# Designing a minibinder for a Collinsella Panacea domain

The target is a Panacea domain-containing protein from Collinsella, possibly a single domain of it.

Target sequence: MVKSFDVAYAFIICHGDLALTNLKLNKLVYFAQVESLRQRGVELFDDTVEAWEYGPVEPAVYHEFKRFGKSVIRDCGRGAQLTDEEMQVVDYVARSYGTMTAFDLVSLSHRDGGAWSRVFDPHADRIISSKDIIDSVDFKGIGGVSGTFEAGMRGVMRAIPNALKMLENS

Starting binder: SEAFERRVDQLAFFLEAFVAGLPEELREEAERFADEQIEEIRRDPGLTPEEFREVAREVVSRFEPARLF

Here is the predicted structure of the unmutated complex.
């Protein structure tokens, strides 16, 4: 079982075209854990994820790449090699989640019934356990929704018009 | 306090991703705005957690595309 930062390095090395910042990278690492549990029935990494104000964060990844500040992370080093099965999870997350902006990924992680939403406490950085993920709509995949499906989809769709306006004005 | 500084660091972390995602010609201006907002927040360490969230929400809303232009 690899460390969380080995998964982060796999995203950077193999999917560098995603223009990965520390925030976006952290969300993809979180969703890689989610997808490993969903697709494989096992954790991808054994490091803990915390519920921060702006979504799930793996603190080791945050601190490892904090030195890049506002910059896209490039040419940053190495991690342990992932197995083919582990790498398939990373590739799936890159294809499915990786086209979303960091803001869209934060919004997705905040969805109703998601693991973050169930755990988040503004007064503490609480742990998001694998059980919290399994019991959440995150475990239903990228399109997962709670019993309030229309409300969840409405929130995501409302966010998209602002991005379209920006493109029209540029 | 350490709790306050943690909230500031987390907000800065979020804003860094927004700035990095903007068209290159907008990044320098957005970076200056983000830095100014973070510094303004740092001048008021007496903000309660609820007050901090209200201020942070206002700062984040100013990064929406319609408000940058």
């Amino acid at each position: 079982m690899v460390k969380s930062f080995d998964v982060a390095y796999a995203f950077i090395i193999c999917h560098g075209d995603l223009a990965l910042t520390n925030l976006k990278l952290n969300k993809l690492v979180y969703f890689a854990q989610v997808e490993s549990l969903r697709q494989r029935g096992v954790e991808l990494f054994d490091d803990t994820v915390e519920a921060w104000e702006y979504g799930p964060v793996e603190p080791a990844v945050y601190h490892e790449f904090k030195r890049f500040g506002k910059s896209v992370i490039r040419d940053c080093g190495r991690g342990a090699q992932l197995t083919d099965e582990e790498m398939q999870v990373v590739d799936y997350v890159a294809r499915s989640y990786g086209t979303m902006t960091a803001f869209d990924l934060v919004s997705l992680s905040h969805r109703d019934g998601g693991a973050w939403s169930r755990v988040f406490d503004p007064h503490a950085d609480r742990i998001i356990s694998s059980k919290d993920i399994i019991d959440s709509v995150d475990f239903k995949g990228i399109g997962g929704v709670s019993g309030t499906f229309e409300a969840g989809m409405r929130g995501v769709m409302r966010a998209i018009p602002n991005a379209l306006k920006m493109l029209e004005n540029s | 306090s350490e709790a306050f500084e943690r909230r500031v660091d987390q907000l800065a972390f979020f804003l860094e991703a927004f700035v990095a995602g903007l068209p290159e010609e907008l990044r320098e201006e957005a970076e200056r705005f983000a830095d100014e907002q973070i510094e303004e927040i740092r001048r008021d360490p007496g903000l309660t957690p609820e007050e901090f969230r209200e201020v942070a929400r206002e700062v984040v809303s100013r990064f929406e595309p319609a408000r940058l232009f």

Every structure and outcome here is a computed prediction, not a measurement.

## Mutant 1

The starting binder has no reliable placement on the target. What happens with Phe18 to Leu, Asp35 to Leu and Glu64 to Leu, one in each of its helices?

Predicted binding is weaker, though the comparison is uncertain because the mutant is not reliably placed either. The starting design remains the running best.

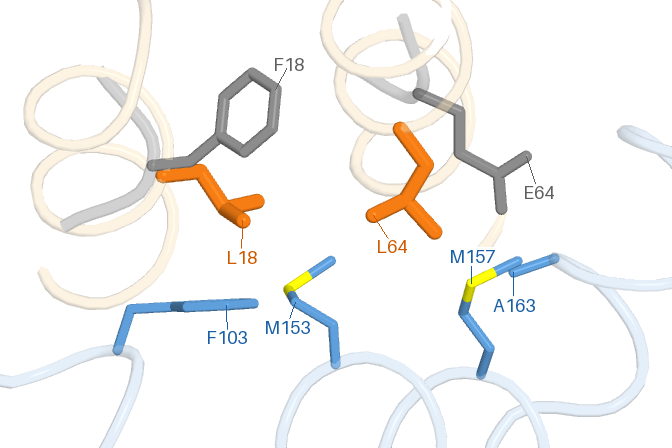
Glu64 to Leu and Phe18 to Leu near target Phe103, Met153, Met157 and Ala163, with the old binder overlaid on the new pose (old side chains gray, new orange, target blue). In every panel, a dashed line is a polar contact in that particular model; the text goes by what most predictions agree on, which may be fewer bonds.

## Mutant 2

With no contacts yet to go on, how do Ala3 to Glu, Ala34 to Val and Pro65 to Ser fare?

They are expected to enhance affinity greatly, and all three enter the running best. The binder now settles into place: Val34 rests against target Lys70, Glu3 grazes target His123, and Ser65 makes no lasting contact. Removing proline may steady helix 3, but no replacement can be credited individually.

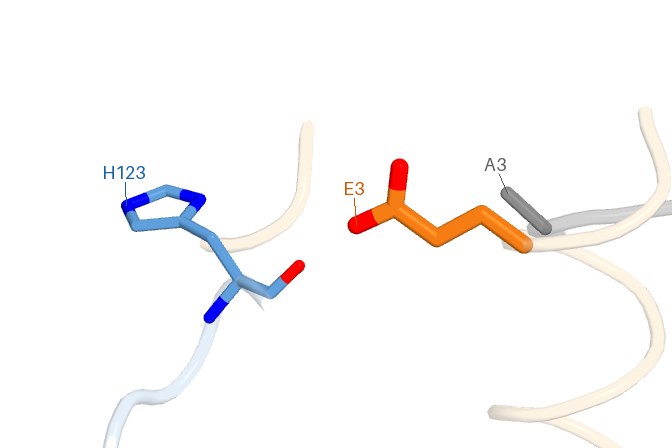
Ala3 to Glu beside target His123.

## Mutant 3

Binder Asp35 forms a salt bridge with target Lys70, while Arg57 in helix 3 lies against target Met166 and Ser170. What follows from Asp35 to Glu and Arg57 to Leu?

The pair is predicted to be harmful. Both positions lose their contacts, although binder Ala20 gains target Lys70 and Ser71. Glutamate keeps the charge, but its extra length may misalign the bridge.

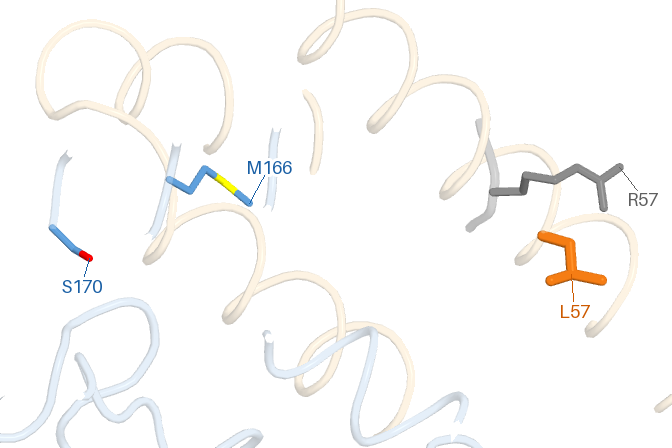
Arg57 to Leu with target Met166 and Ser170.

## Mutant 4

In helix 1, binder Ala17 sits against target Leu23 and Phe103. What does Ala17 to Gly do?

Predicted binding is stronger, and Gly17 joins the running best. It only brushes target Thr21, Leu23 and Phe103, and binder Arg53 loses a salt bridge to target Glu53. These contacts do not explain the gain; perhaps dropping the methyl group lets the helix sit closer.

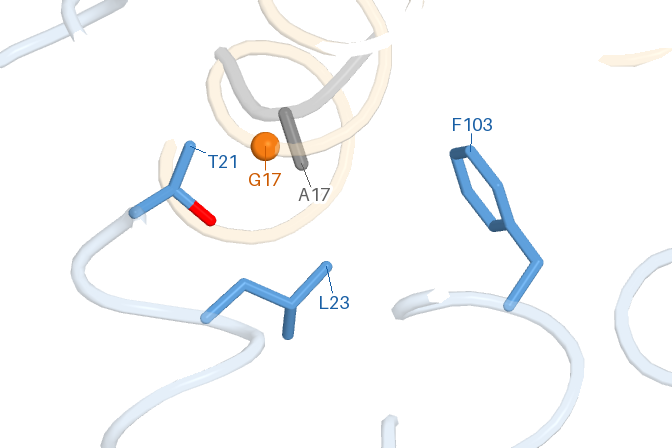
Ala17 to Gly among target Thr21, Leu23 and Phe103.

## Mutant 5

Binder Glu3 grazes target His123, and Phe18 leans on target Phe103. Where do Glu3 to Gln and Phe18 to Pro lead?

They are expected to reduce affinity sharply, and the binder is no longer reliably placed. Proline is the likelier cause, since it removes an aromatic ring and interrupts the hydrogen bonding of helix 1.

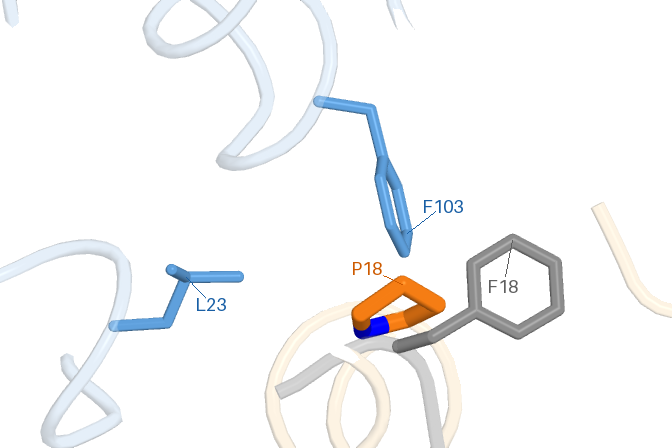
Phe18 to Pro, overlaid on the earlier pose, with target Leu23 and Phe103.

## Mutant 6

Binder Leu11 lies against target Tyr54, and Arg53 against target Ser170. What comes of Leu11 to Glu and Arg53 to Ser?

Predicted binding is much weaker. Glu11 touches and hydrogen-bonds to target Tyr54, while Ser53 hydrogen-bonds to target Glu53, which also gains a salt bridge from binder Arg7. However, binder Gln10 leaves target Tyr54 and Val34 leaves target Lys70. The new polar bonds probably cannot repay the lost packing.

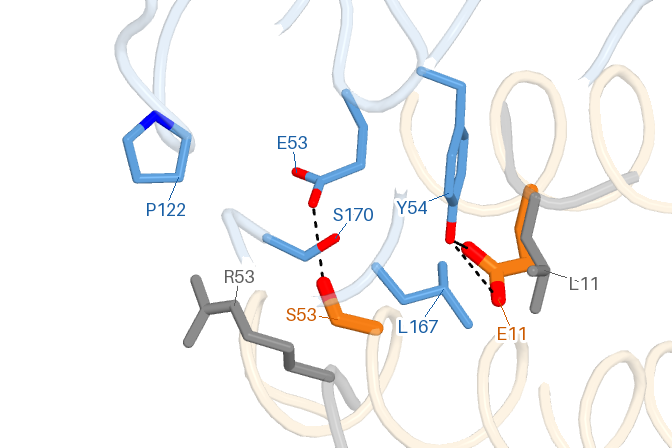
Arg53 to Ser and Leu11 to Glu with target Glu53, Tyr54, Pro122, Leu167 and Ser170.

## Mutant 7

Binder Arg57 now forms a salt bridge with target Glu168. Does Arg57 to Lys matter?

It is predicted to be harmless, but is not kept. Lys57 has no lasting contact, suggesting that the bridge contributes little.

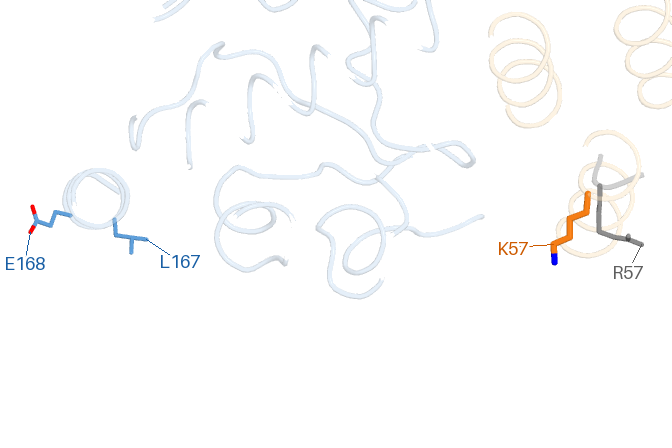
Arg57 to Lys near target Leu167 and Glu168.

## Mutant 8

Binder Gln10 nestles against target Trp52 and Tyr54, hydrogen-bonding to Asp125 and the Glu53 backbone. Glu31 in helix 2 touches target Lys70. How do Gln10 to Tyr and Glu31 to Met perform?

Predicted binding falls steeply, leaving no dependable pose. A bulky tyrosine probably cannot reproduce the amide's hydrogen bonds, though losing a negative charge near target Lys70 may also count.

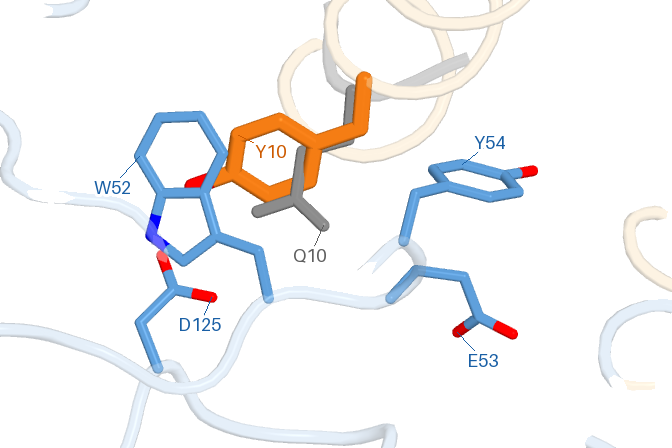
Gln10 to Tyr, overlaid on the earlier pose, with target Trp52, Glu53, Tyr54 and Asp125.

## Mutant 9

In helix 1, binder Arg7 just reaches target His123, and Gly21 has no regular partner. What about Arg7 to Leu and Gly21 to Glu?

The pair is expected to enhance affinity and enters the running best. Glu21 forms a salt bridge with target Lys24, rests on Thr101 and Ala102, and hydrogen-bonds to the Ala102 backbone. Leu7 makes no lasting contact, while binder Arg53 regains its bridge to target Glu53. Glu21 looks like the main contributor, although it is not tested alone.

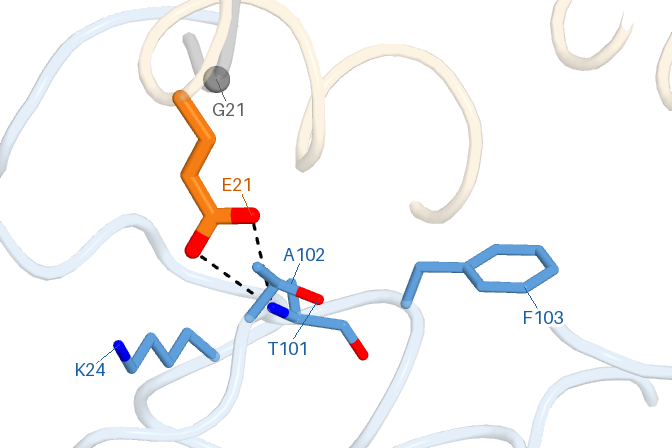
Gly21 to Glu with target Lys24, Thr101, Ala102 and Phe103.

## Mutant 10

Binder Asp44 occupies a loop away from the target. What is the effect of Asp44 to Asn?

Predicted binding is essentially unchanged, and the running best stands. Asn44 also has no partner, so the charge seems unimportant.

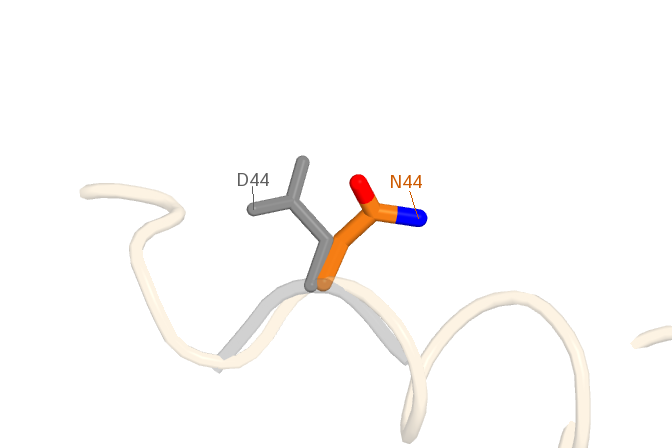
Asp44 to Asn, with no target residue close enough to draw.

## Mutant 11

Binder Leu22, in the loop after helix 1, has no stable target contact. Does Leu22 to Val change anything?

It is predicted to be harmless and is not adopted. Valine likewise stays unengaged, which probably explains the tolerance.

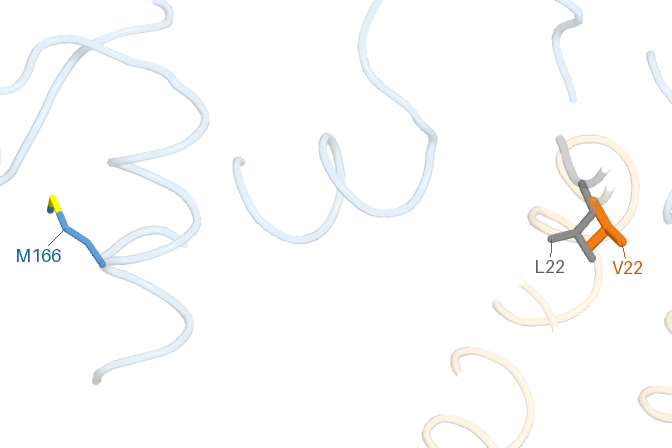
Leu22 to Val near target Met166.

## Mutant 12

Binder Glu16 touches target Gly69 and Lys70, whereas Arg27 in helix 2 has no consistent partner. How do Glu16 to Asn and Arg27 to Gln compare?

Expected affinity stays about level, so neither is kept. Asn16 retains target Lys70 and Gln27 remains free, suggesting that position 16 need not be charged.

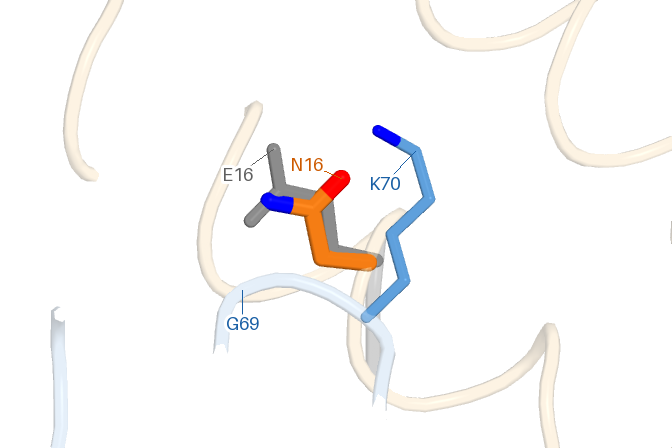
Glu16 to Asn beside target Gly69 and Lys70.

## Mutant 13

Binder Val19 presses against target Lys70, while Arg67 sits unengaged in the tail. What results from Val19 to Tyr and Arg67 to Ser?

Together they are predicted to be very harmful. Ser67 stays free and Tyr19 still touches target Lys70, but binder Val34 loses that contact. The large ring may crowd the lysine away.

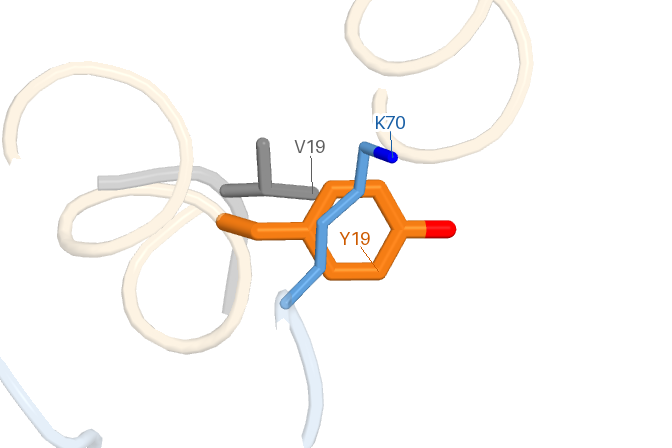
Val19 to Tyr beside target Lys70.

## Mutant 14

Binder Gln10 holds its hydrogen bonds, Phe18 contacts target Leu23, Ala102 and Phe103, and Asp35 pairs with target Lys70. What happens with Gln10 to Ser, Phe18 to Tyr and Asp35 to Gln?

Predicted binding is far weaker, with no reliable placement. Any could be responsible: serine has less reach, tyrosine brings a hydroxyl to a nonpolar patch, and glutamine cannot form a salt bridge.

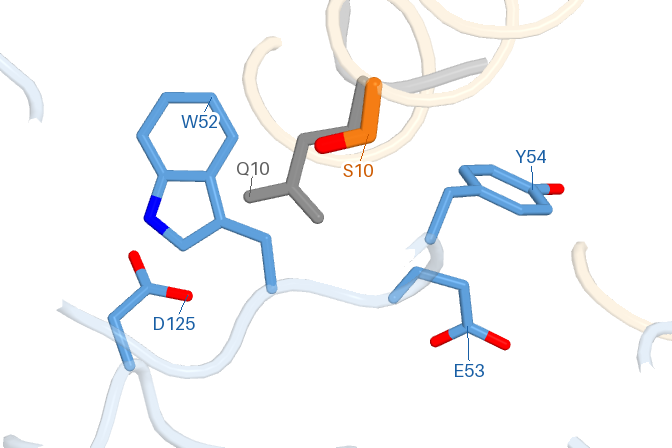
Gln10 to Ser with target Trp52, Glu53, Tyr54 and Asp125.

## Mutant 15

Binder Ala12 and Ser65 lack regular partners, and Glu16 touches target Gly69 and Lys70. How do Ala12 to Arg, Glu16 to Asn and Ser65 to Pro fare?

They are expected to reduce affinity. Asn16 keeps both contacts, Arg12 and Pro65 make none, and binder Leu7 gains target Glu53. Yet binder Gly17 loses a backbone hydrogen bond to target Thr21, and Phe18 leaves target Leu23 and Ala102. Since mutant 12 tolerates Asn16, an indirect effect of Arg12 or Pro65 seems likelier.

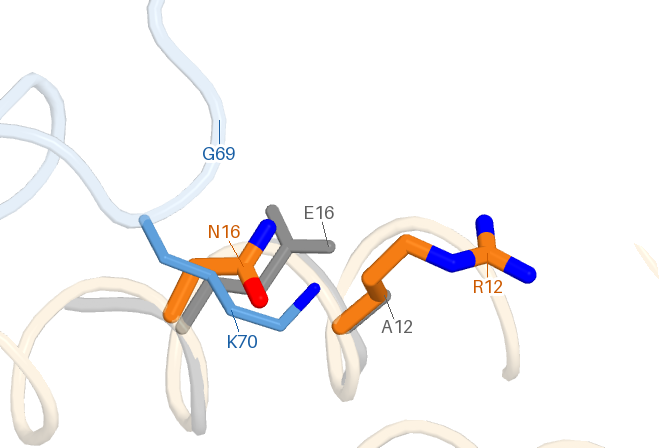
Glu16 to Asn and Ala12 to Arg with target Gly69 and Lys70.

## Mutant 16

Binder Val19 and Glu31 both touch target Lys70, and Ala56 in helix 3 skims target Tyr54. What do Val19 to Ala, Glu31 to Asp and Ala56 to Glu bring?

Predicted binding drops greatly, and the binder shifts. Asp31 retains the lysine, but Ala19 loses it. Glu56 hydrogen-bonds to target Tyr54 yet approaches target Glu53, probably causing repulsion. Binder Arg67 gains a bridge to target Asp104, while binder Gln10, Gly17 and Phe18 each lose a contact.

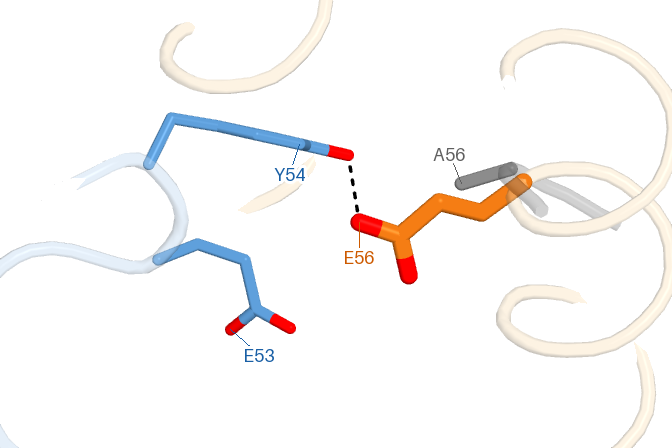
Ala56 to Glu with target Glu53 and Tyr54.

## Mutant 17

The running best still has Val19 against target Lys70. What does Val19 to Gln do alone?

It is predicted to be harmful. Gln19 keeps the contact, but binder Val34 loses target Lys70, and Phe18 loses target Leu23 and Ala102. Compact, nonpolar valine seems to support its neighbors' packing better.

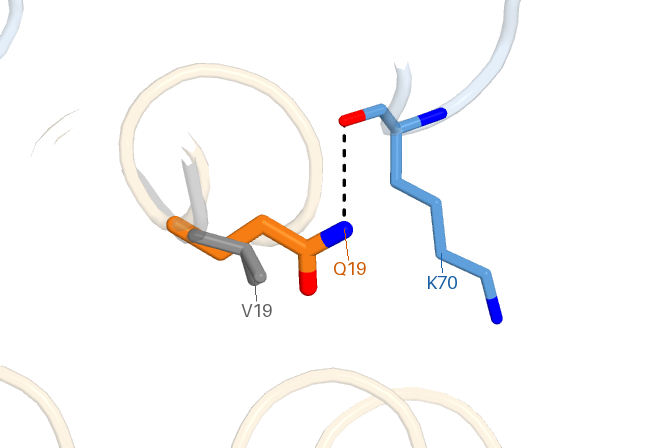
Val19 to Gln beside target Lys70.

## Mutant 18

Binder Arg6 forms a salt bridge with target Asp125, Leu11 rests on target Tyr54, and Arg53 bridges to target Glu53 while touching Pro122. What follows from Arg6 to Gln, Leu11 to Asn and Arg53 to Leu?

Expected affinity is much lower, and no dependable pose remains. Removing both positive charges and a nonpolar side chain probably undermines this end of the interface, though their shares are unknown.

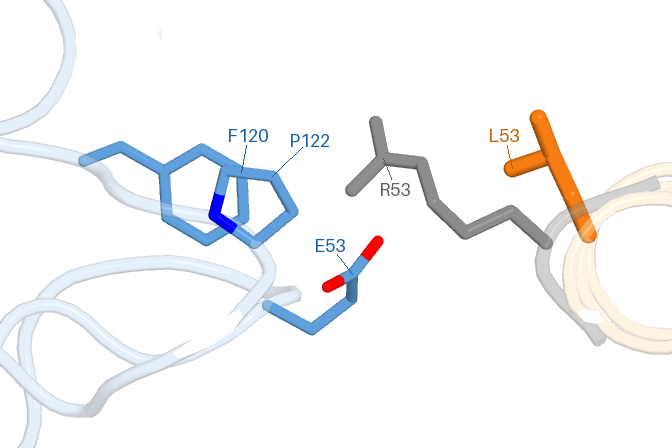
Arg53 to Leu, overlaid on the earlier pose, with target Glu53, Phe120 and Pro122.

## Mutant 19

Binder Ala20 brushes target Thr21, Lys70 and Val72, Glu21 pairs with target Lys24, and Ser65 is free. How do Ala20 to Thr, Glu21 to Lys and Ser65 to Leu perform?

The set is predicted to be very harmful, and the binder cannot be reliably placed. Lys21 probably repels target Lys24, and threonine may crowd its neighbors.

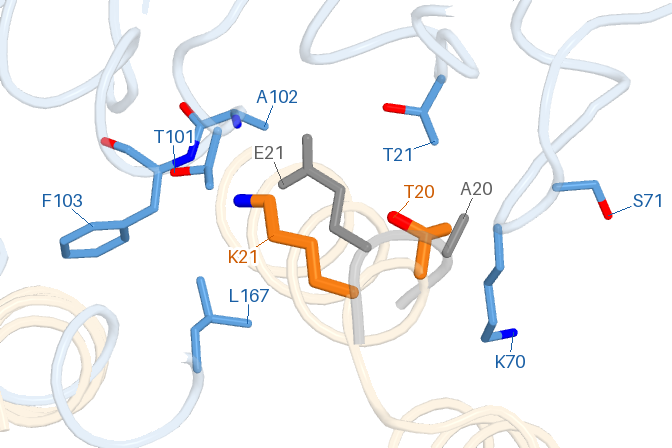
Glu21 to Lys and Ala20 to Thr, overlaid on the earlier pose, with target Thr21, Lys70, Ser71, Thr101, Ala102, Phe103 and Leu167.

## What the predictions favor

Mutant 9 is best overall, with a confidently modelled interface and far stronger predicted binding than the start. It carries Glu3, Leu7, Gly17, Glu21, Val34 and Ser65.

Final binder: SEEFERLVDQLAFFLEGFVAELPEELREEAERFVDEQIEEIRRDPGLTPEEFREVAREVVSRFESARLF

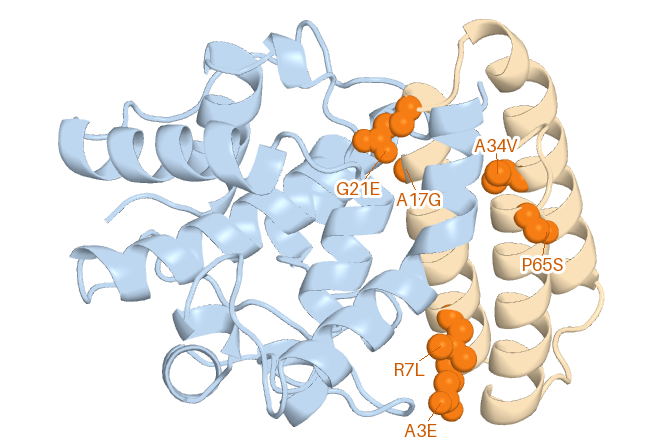
The final complex, with the target pale blue, the binder pale orange and side chains that differ from the start as orange spheres.

The predictions favor a nonpolar face on binder helix 1. Leu11 and Phe14 meet target Tyr54, Phe18 meets target Leu23, Ala102 and Phe103, and Phe13 lies among target Asn22, Leu23, Asn26, Val57 and Tyr62. Neither Phe13 nor Phe14 is varied here. Glycine is preferred to alanine at binder position 17, where the backbone hydrogen-bonds to target Thr21.

Around this face, the modelled interface uses the amide of binder Gln10 and complementary charges: binder Arg6 with target Asp125, Arg53 with target Glu53, Glu21 with target Lys24, and Asp35 with target Lys70. That last lysine also appears to suit compact valines at binder positions 19 and 34.

The predictions disfavor glutamine at binder position 19. Less certainly, because these replacements come in groups, they argue against proline within helices, bulk at 10 or 19, polar residues at 11, and like charges facing target Lys24 or Glu53.